The target is a UPF0033 domain-containing protein: MSDIQAAKILDLKGLPCPMPVVKMSQEIGSVNVGDIIEVHTTDPGSLSDFPAWAETSGNEVVDTEQGEFIKIFVKRNN

The starting nanobody, numbered sequentially rather than by an antibody scheme, is: EVQLVESGGGLVQPGRSLTLSCAASGFTVNDYNMGWYRQAPGKQRELVAAIIFGARLYADSVKGRFTISRDNAKNSIYLQMNSLRPEDTALYYCARIPDDDYDEEENVWGQGTQVTVSS

Here is the predicted structure of the unmutated complex.
């Protein structure tokens, strides 16, 4: 269980890659720098896509959890 | 009229390379998210590589072997495919990916170019 406190939860379950990253790009500006968005996905490709997107956009994946669905914790750094 | 035209497919031996090209008309490729998908017989179409708001994304099965690129002067995107394997055999599609839509059917699709990797 993650202890990370998210400023926002973004439900992207059911979306195939690359759509979770497309939506994250639209939403990242809705939180403050330093805040974390908790993303929920089901496409396992999201585990590769989000780190790649974070690197290019100057943001950071700080944790992931895999259960009934995938949780990806993205910190806005930029 | 918005169009995408793929080329560069063919029959190659395992371990060889191919470059796919996608020429776009009716829009500027730099202004949009773009990607390559593939569909093998009896399988669902899957993302291979994409440029999403500047980030280059790759399916795990092709990472390290395939490279997506973009050429503004030719209004085109490319897929460099190295170290090809039989499981890369598929019909490859170029796509323009919407930046505000959740539905993959909203992609603009090309007609596809066949890649066959076989001894």
């Amino acid at each position: 269980m993650s202890d990370i406190q998210a400023a926002k939860i973004l439900d992207l379950k059911g979306l195939p890659c690359p759509m979770p990253v497309v939506k994250m790009s639209q939403e990242i500006g809705s939180v403050n720098v330093g805040d974390i968005i908790e993303v929920h996905t089901t496409d396992p490709g999201s585990l590769s896509d989000f780190p790649a997107w974070a690197e290019t956009s100057g943001n950071e994946v700080v944790d992931t959890e895999q259960g009934e669905f995938i949780k990806i914790f993205v910190k806005r750094n930029n | 009229e918005v169009q995408l035209v793929e080329s560069g497919g063919g029959l190659v031996q395992p371990g060889r390379s191919l470059t796919l090209s996608c020429a776009a008309s009716g829009f500027t490729v730099n202004d949009y998210n773009m990607g390559w998908y593939r569909q093998a017989p009896g399988k669902q179409r899957e993302l291979v590589a994409a440029i999403i708001f500047g980030a280059r994304l790759y399916a795990d099965s092709v990472k390290g072997r395939f490279t997506i690129s973009r050429d503004n002067a030719k209004n085109s995107i490319y897929l460099q495919m190295n170290s090809l394997r039989p499981e890369d055999t598929a019909l490859y599609y170029c796509a323009r990916i919407p930046d505000d839509d959740y539905d993959e059917e909203e992609n603009v699709w090309g007609q596809g170019t066949q890649v066959t990797v076989s001894s």

All structures and binding outcomes here are computed, not measured.

The first variant changes I to E at position 52 in CDR2 and Y to M at position 102 in CDR3. When these enter the starting design, our initial baseline, predicted binding is greatly weakened. Binder I52 rests against the target's P18, V21 and V22, and Y102 against its L15 and K23, whereas the variant has no reliable pose. A carboxylate probably suits that nonpolar patch poorly, but either change could be responsible.

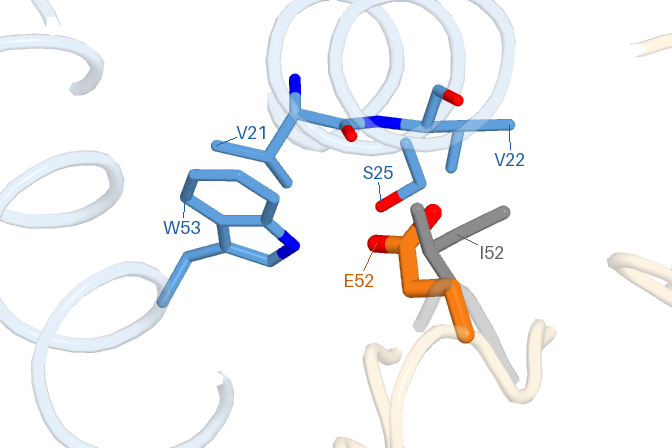
I to E at position 52 near target V21, V22, S25 and W53 (blue), with the old side chain gray, the new one orange and the old binder overlaid on the new pose. Only one of the repeated predictions is pictured each time, with dashes for its possible hydrogen bonds; only those that persist from model to model count as bonds in the text.

Once F to H at position 53 and A to Y at position 55 are made, the binder is expected to grip far more loosely than the baseline. In CDR2, F53 lies on target V22 and S25, and the small A55 sits against target W53 and T56. The variant cannot be placed with confidence. Tyrosine may be too large for alanine's spot, though the histidine could also contribute.

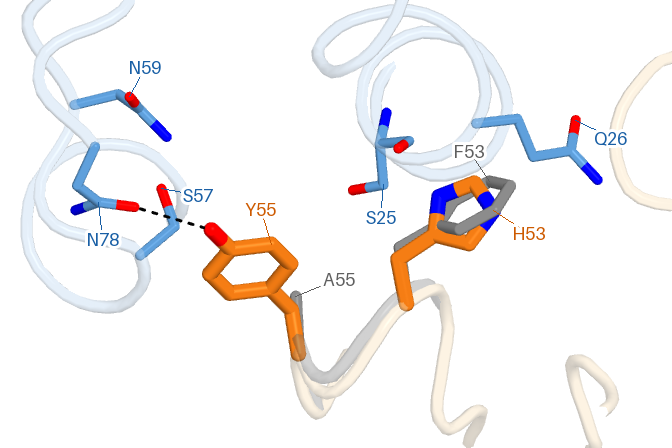
F to H at position 53 and A to Y at position 55, with target S25, Q26, S57, N59 and N78 and the old binder overlaid on the new pose.

Predicted affinity after D to P at position 99 is reduced. The backbone of this CDR3 aspartate hydrogen-bonds to target Q26. Proline only grazes Q26, and binder I97 also comes off target P18. Its ring restricts the backbone, which may bend the loop away from a useful shape.

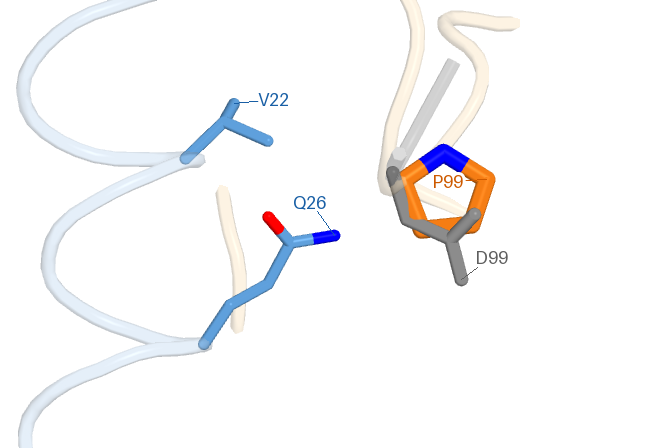
D to P at position 99, with target V22 and Q26.

The binder with I to L at position 52 and P to I at position 98 is predicted to bind far less avidly than the baseline. I52 covers target P18, V21 and V22, while P98 only brushes target M19 and V22. No dependable pose emerges, so altered packing at 52 cannot be separated from a possible loosening of CDR3.

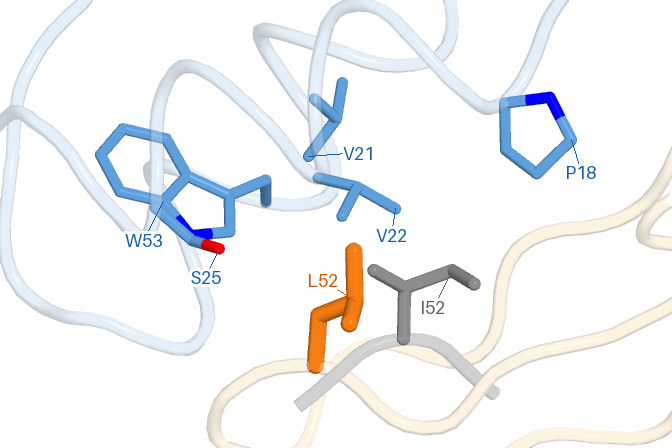
I to L at position 52, with target P18, V21, V22, S25 and W53.

When A to F at position 55 is introduced alone, modelled binding falls sharply. Alanine's methyl group fits against W53 and T56 on a target helix, and with phenylalanine the binding mode becomes uncertain. Together with the earlier tyrosine variant, this suggests there is too little room for an aromatic ring, even beside a tryptophan.

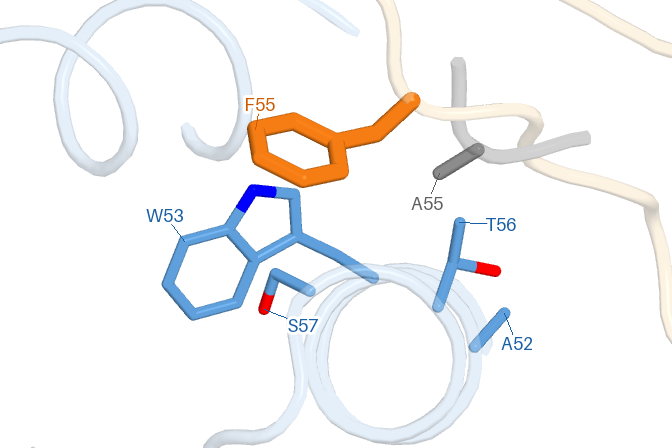
A to F at position 55, with target A52, W53, T56 and S57.

Once L to R at position 57 and P to Y at position 98 are made, the predicted grip is much looser. L57 in CDR2 spans target V21 and D49, and P98 makes only glancing contact. Arginine might seem a natural partner for D49, but there is no trustworthy pose to support that pairing. Lost leucine packing or a reshaped CDR3 could each explain the drop.

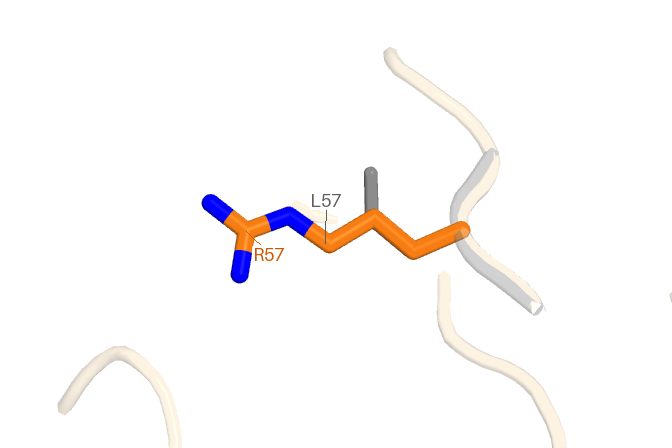
L to R at position 57, with the old binder overlaid on the new pose and no target residue near enough to draw.

Computed affinity after D to Q at position 99 is essentially unchanged, so the starting design remains the baseline. Glutamine keeps the backbone hydrogen bond to target Q26, which suggests the aspartate's charge matters little. Binder Y102 leaves target L15 and K23 at no evident cost.

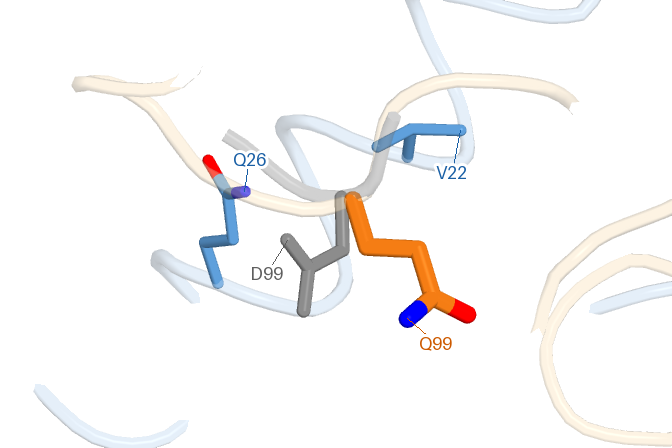
D to Q at position 99, with target V22 and Q26.

The binder with F to N at position 53 is expected to bind less avidly than the baseline. Asparagine stays against target S25 and hydrogen-bonds to it, but gives up V22. Elsewhere, binder A55 reaches target S57 and binder R56 gains a backbone hydrogen bond to target T56, while framework L47 loses target C17. In this pose, the short amide's new contacts apparently do not repay the lost packing.

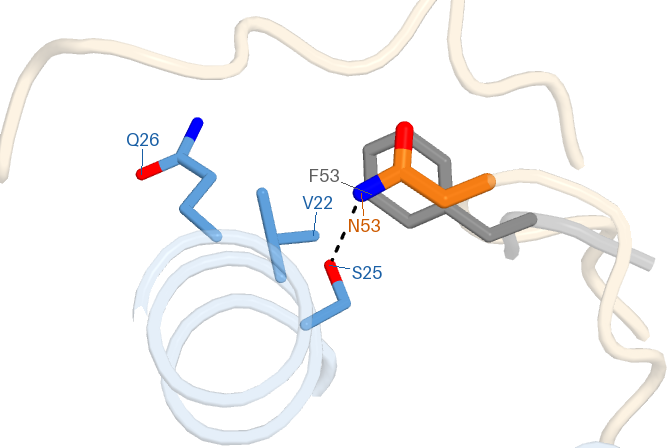
F to N at position 53, with target V22, S25 and Q26.

When D to Y at position 100 is introduced, predicted binding improves, and this variant becomes the baseline. The CDR3 aspartate scarcely reaches target Q26, whereas tyrosine settles on target M19 and K23. Methionine and the hydrocarbon stem of lysine both make good surfaces for a ring. That packing probably outweighs binder Y102 losing target L15 and K23.

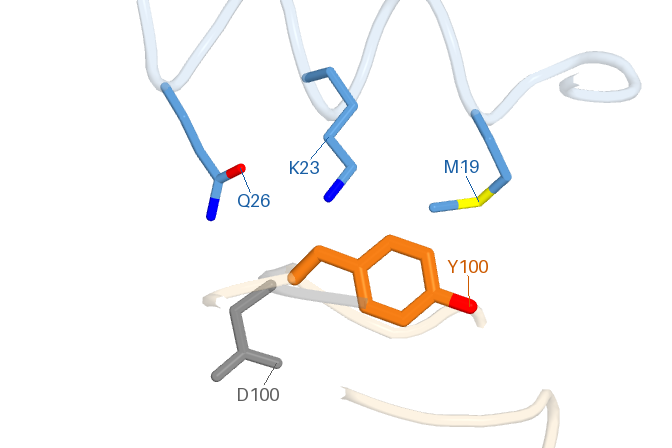
D to Y at position 100, with target M19, K23 and Q26.

Once I to L at position 52 is made by itself, the modelled grip is far looser than the baseline's. Isoleucine's fit on target P18, V21 and V22 gives way to an uncertain pose. Leucine is equally large and similarly hydrophobic but branches one carbon farther out, so shape seems critical here. This change could also account for the earlier result with isoleucine at 98.

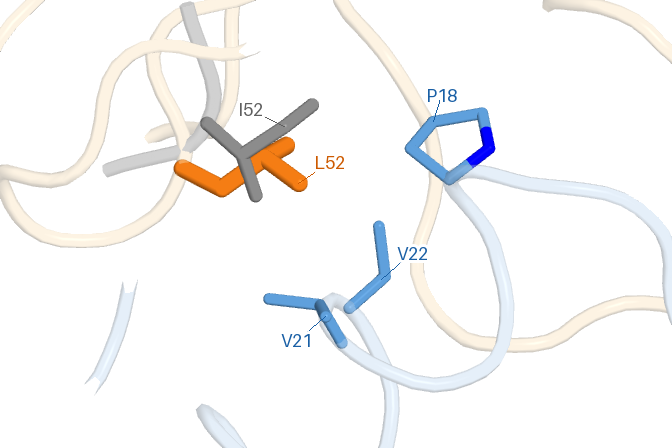
I to L at position 52, with target P18, V21 and V22.

Predicted affinity after G to E at position 54 is lower. Glycine and glutamate both merely skim target T56, so the added charge finds no partner, and neighbouring binder F53 slips off target V22. Glycine may allow a CDR2 turn that glutamate distorts.

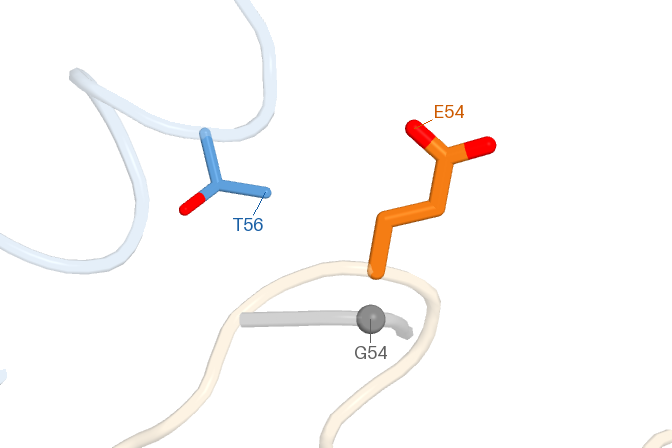
G to E at position 54, with target T56.

The binder with Y to F at position 100 is predicted to bind about as avidly as the baseline. Phenylalanine stays on target M19 and trades K23 for V22. The ring therefore seems to matter more than the hydroxyl. The baseline keeps Y100.

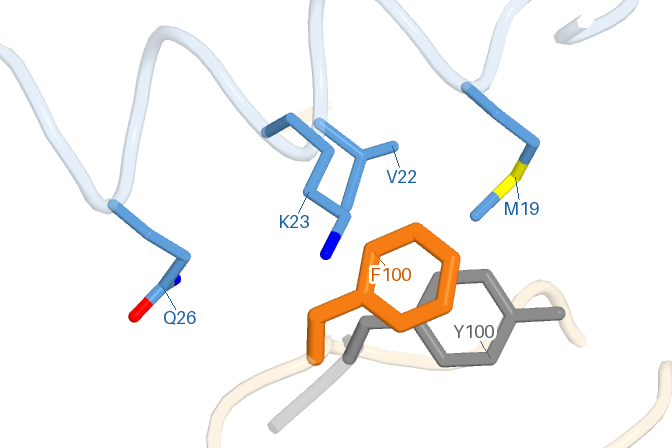
Y to F at position 100, with target M19, V22, K23 and Q26.

When D to L at position 99 and D to S at position 101 are introduced together, computed binding improves greatly, and both are carried forward. D101 hardly engages target K23 and Q26. Serine nestles against Q26, makes hydrogen bonds to its backbone, including one from main chain to main chain, and also hydrogen-bonds to target E27. L99, like the aspartate before it in this baseline, makes only light contact.

The pose shifts as well. Binder L47 exchanges target C17 for M19, and binder F53 and A55 gain backbone hydrogen bonds to target T56, while I52 loses target P18 and F53 loses target V22. A small neutral donor plausibly approaches E27 more easily than an acidic loop can, but neither change is tested alone, so the gain belongs to the pair.

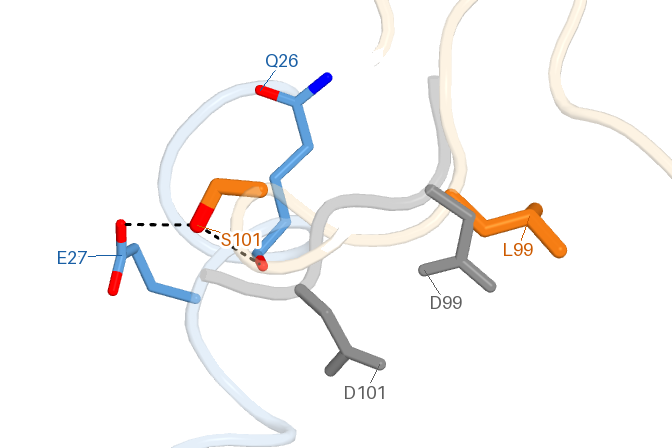
D to L at position 99 and D to S at position 101, with target Q26 and E27 and the old binder overlaid on the new pose.

Once F to Q at position 53 and S to Y at position 101 are made, the binder is expected to hold on far more loosely. Binder F53 lies against target S25 and W53 with a backbone hydrogen bond to T56, while glutamine here only brushes S25 and T56. Y101 keeps a backbone hydrogen bond to target Q26 but lies across L15, M19 and K23, without serine's bond to E27. Both sites lose contacts, so this variant alone cannot assign the cause.

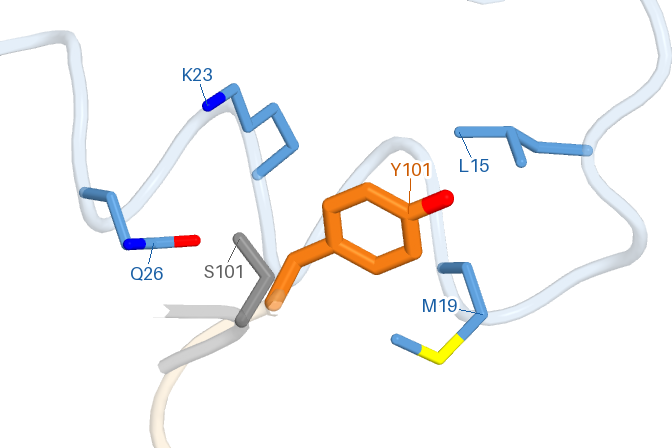
S to Y at position 101, with target L15, M19, K23 and Q26 and the old binder overlaid on the new pose.

Modelled affinity after F to Q at position 53 alone is improved, making this the baseline. With S101 in place, glutamine hydrogen-bonds to target W53, keeps the backbone bond to T56 and rests on S57. Binder N33 in CDR1 also gains a hydrogen bond to target S25. Glutamine may reach partners that the shorter asparagine cannot, although asparagine was tried before the pose shifted. The result also points to Y101 as the trouble in the previous variant.

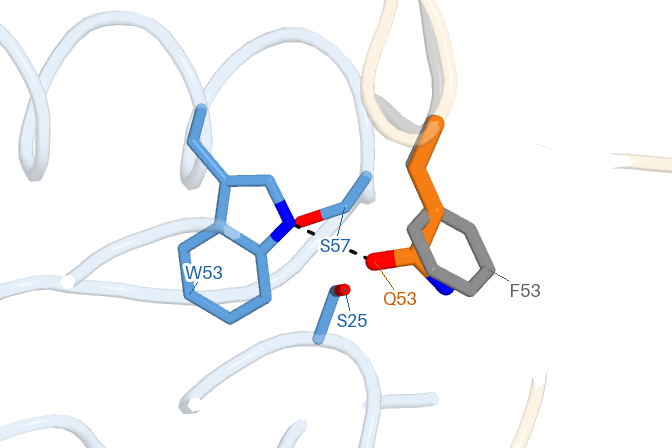
F to Q at position 53, with target S25, W53 and S57.

The binder with Y to T at position 58 and S to I at position 101 is predicted to bind much less avidly than the baseline. Position 58 is peripheral either way, skimming target C17 and P18 before and A52 after. Isoleucine leaves serine's partners, target Q26 and E27, for L15, M19 and K23. The pose moves, bringing binder A55, R56 and D60 onto target S57, T56 and S48, but parting binder N33, L47 and I52 from target S25, M19 and W53, respectively. The resemblance to Y101 suggests that packing cannot replace serine's hydrogen bonds, though T58 may share the blame.

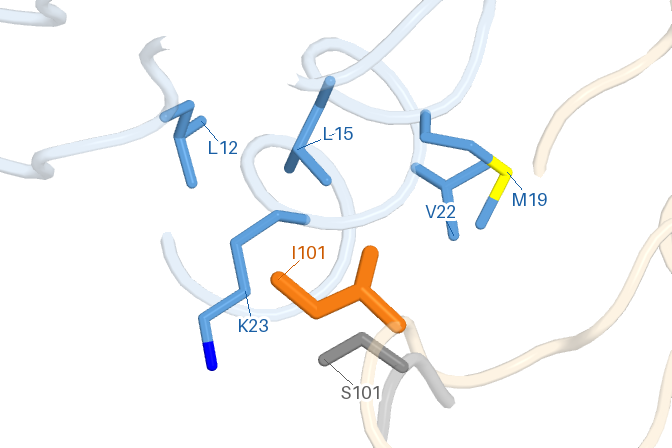
S to I at position 101, with target L12, L15, M19, V22 and K23 and the old binder overlaid on the new pose.

When I to E at position 97 is introduced, predicted binding is left essentially unchanged, and the baseline keeps I97. Isoleucine only grazes target V22 and Q26, while glutamate leans on V22. Binder Y37 also meets target M19, and binder Y102 meets target G29 and S30. The contacts do not explain why these additions bring no gain.

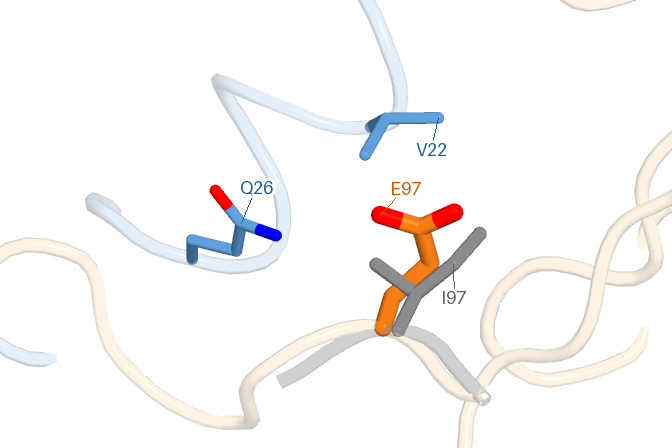
I to E at position 97, with target V22 and Q26.

The best design overall carries Q53, L99, Y100 and S101, has a confidently modelled interface and is predicted to bind far better than the start: EVQLVESGGGLVQPGRSLTLSCAASGFTVNDYNMGWYRQAPGKQRELVAAIIQGARLYADSVKGRFTISRDNAKNSIYLQMNSLRPEDTALYYCARIPLYSYDEEENVWGQGTQVTVSS

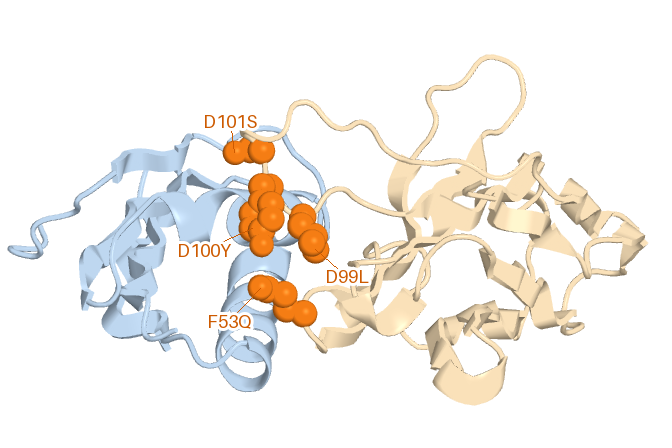
The whole final complex, with the target pale blue, the binder pale orange and side chains that differ from the start as orange spheres.

For this target, the predictions favor a closely fitted hydrophobic centre bordered by hydrogen bonds. Binder I52 covers target V21, V22 and W53, L57 covers P18, V21 and D49, and framework L47 covers P18 and M19. Around them, the preferred CDR2 has glutamine at 53 to reach target W53 and S57, glycine at 54 and a small alanine at 55. In CDR3, a small hydrogen-bonding serine at 101 engages target Q26 and E27, helped by the backbone of P98 at Q26. An aromatic ring is favored over aspartate at 100, although its packing is seen before the pose shifts, and position 99 accepts glutamine or, alongside S101, leucine. Framework K63 forms a salt bridge with target D49, while binder D60 sits near the like-charged target D43, a possible liability that no variant tests.

The predictions argue against replacing I52, even with leucine, and against aromatic bulk at 55, glutamate at 54, proline at 99 and, at least in the starting pose, asparagine at 53. They also disfavor large side chains at 101 that trade hydrogen bonds for nonpolar contact.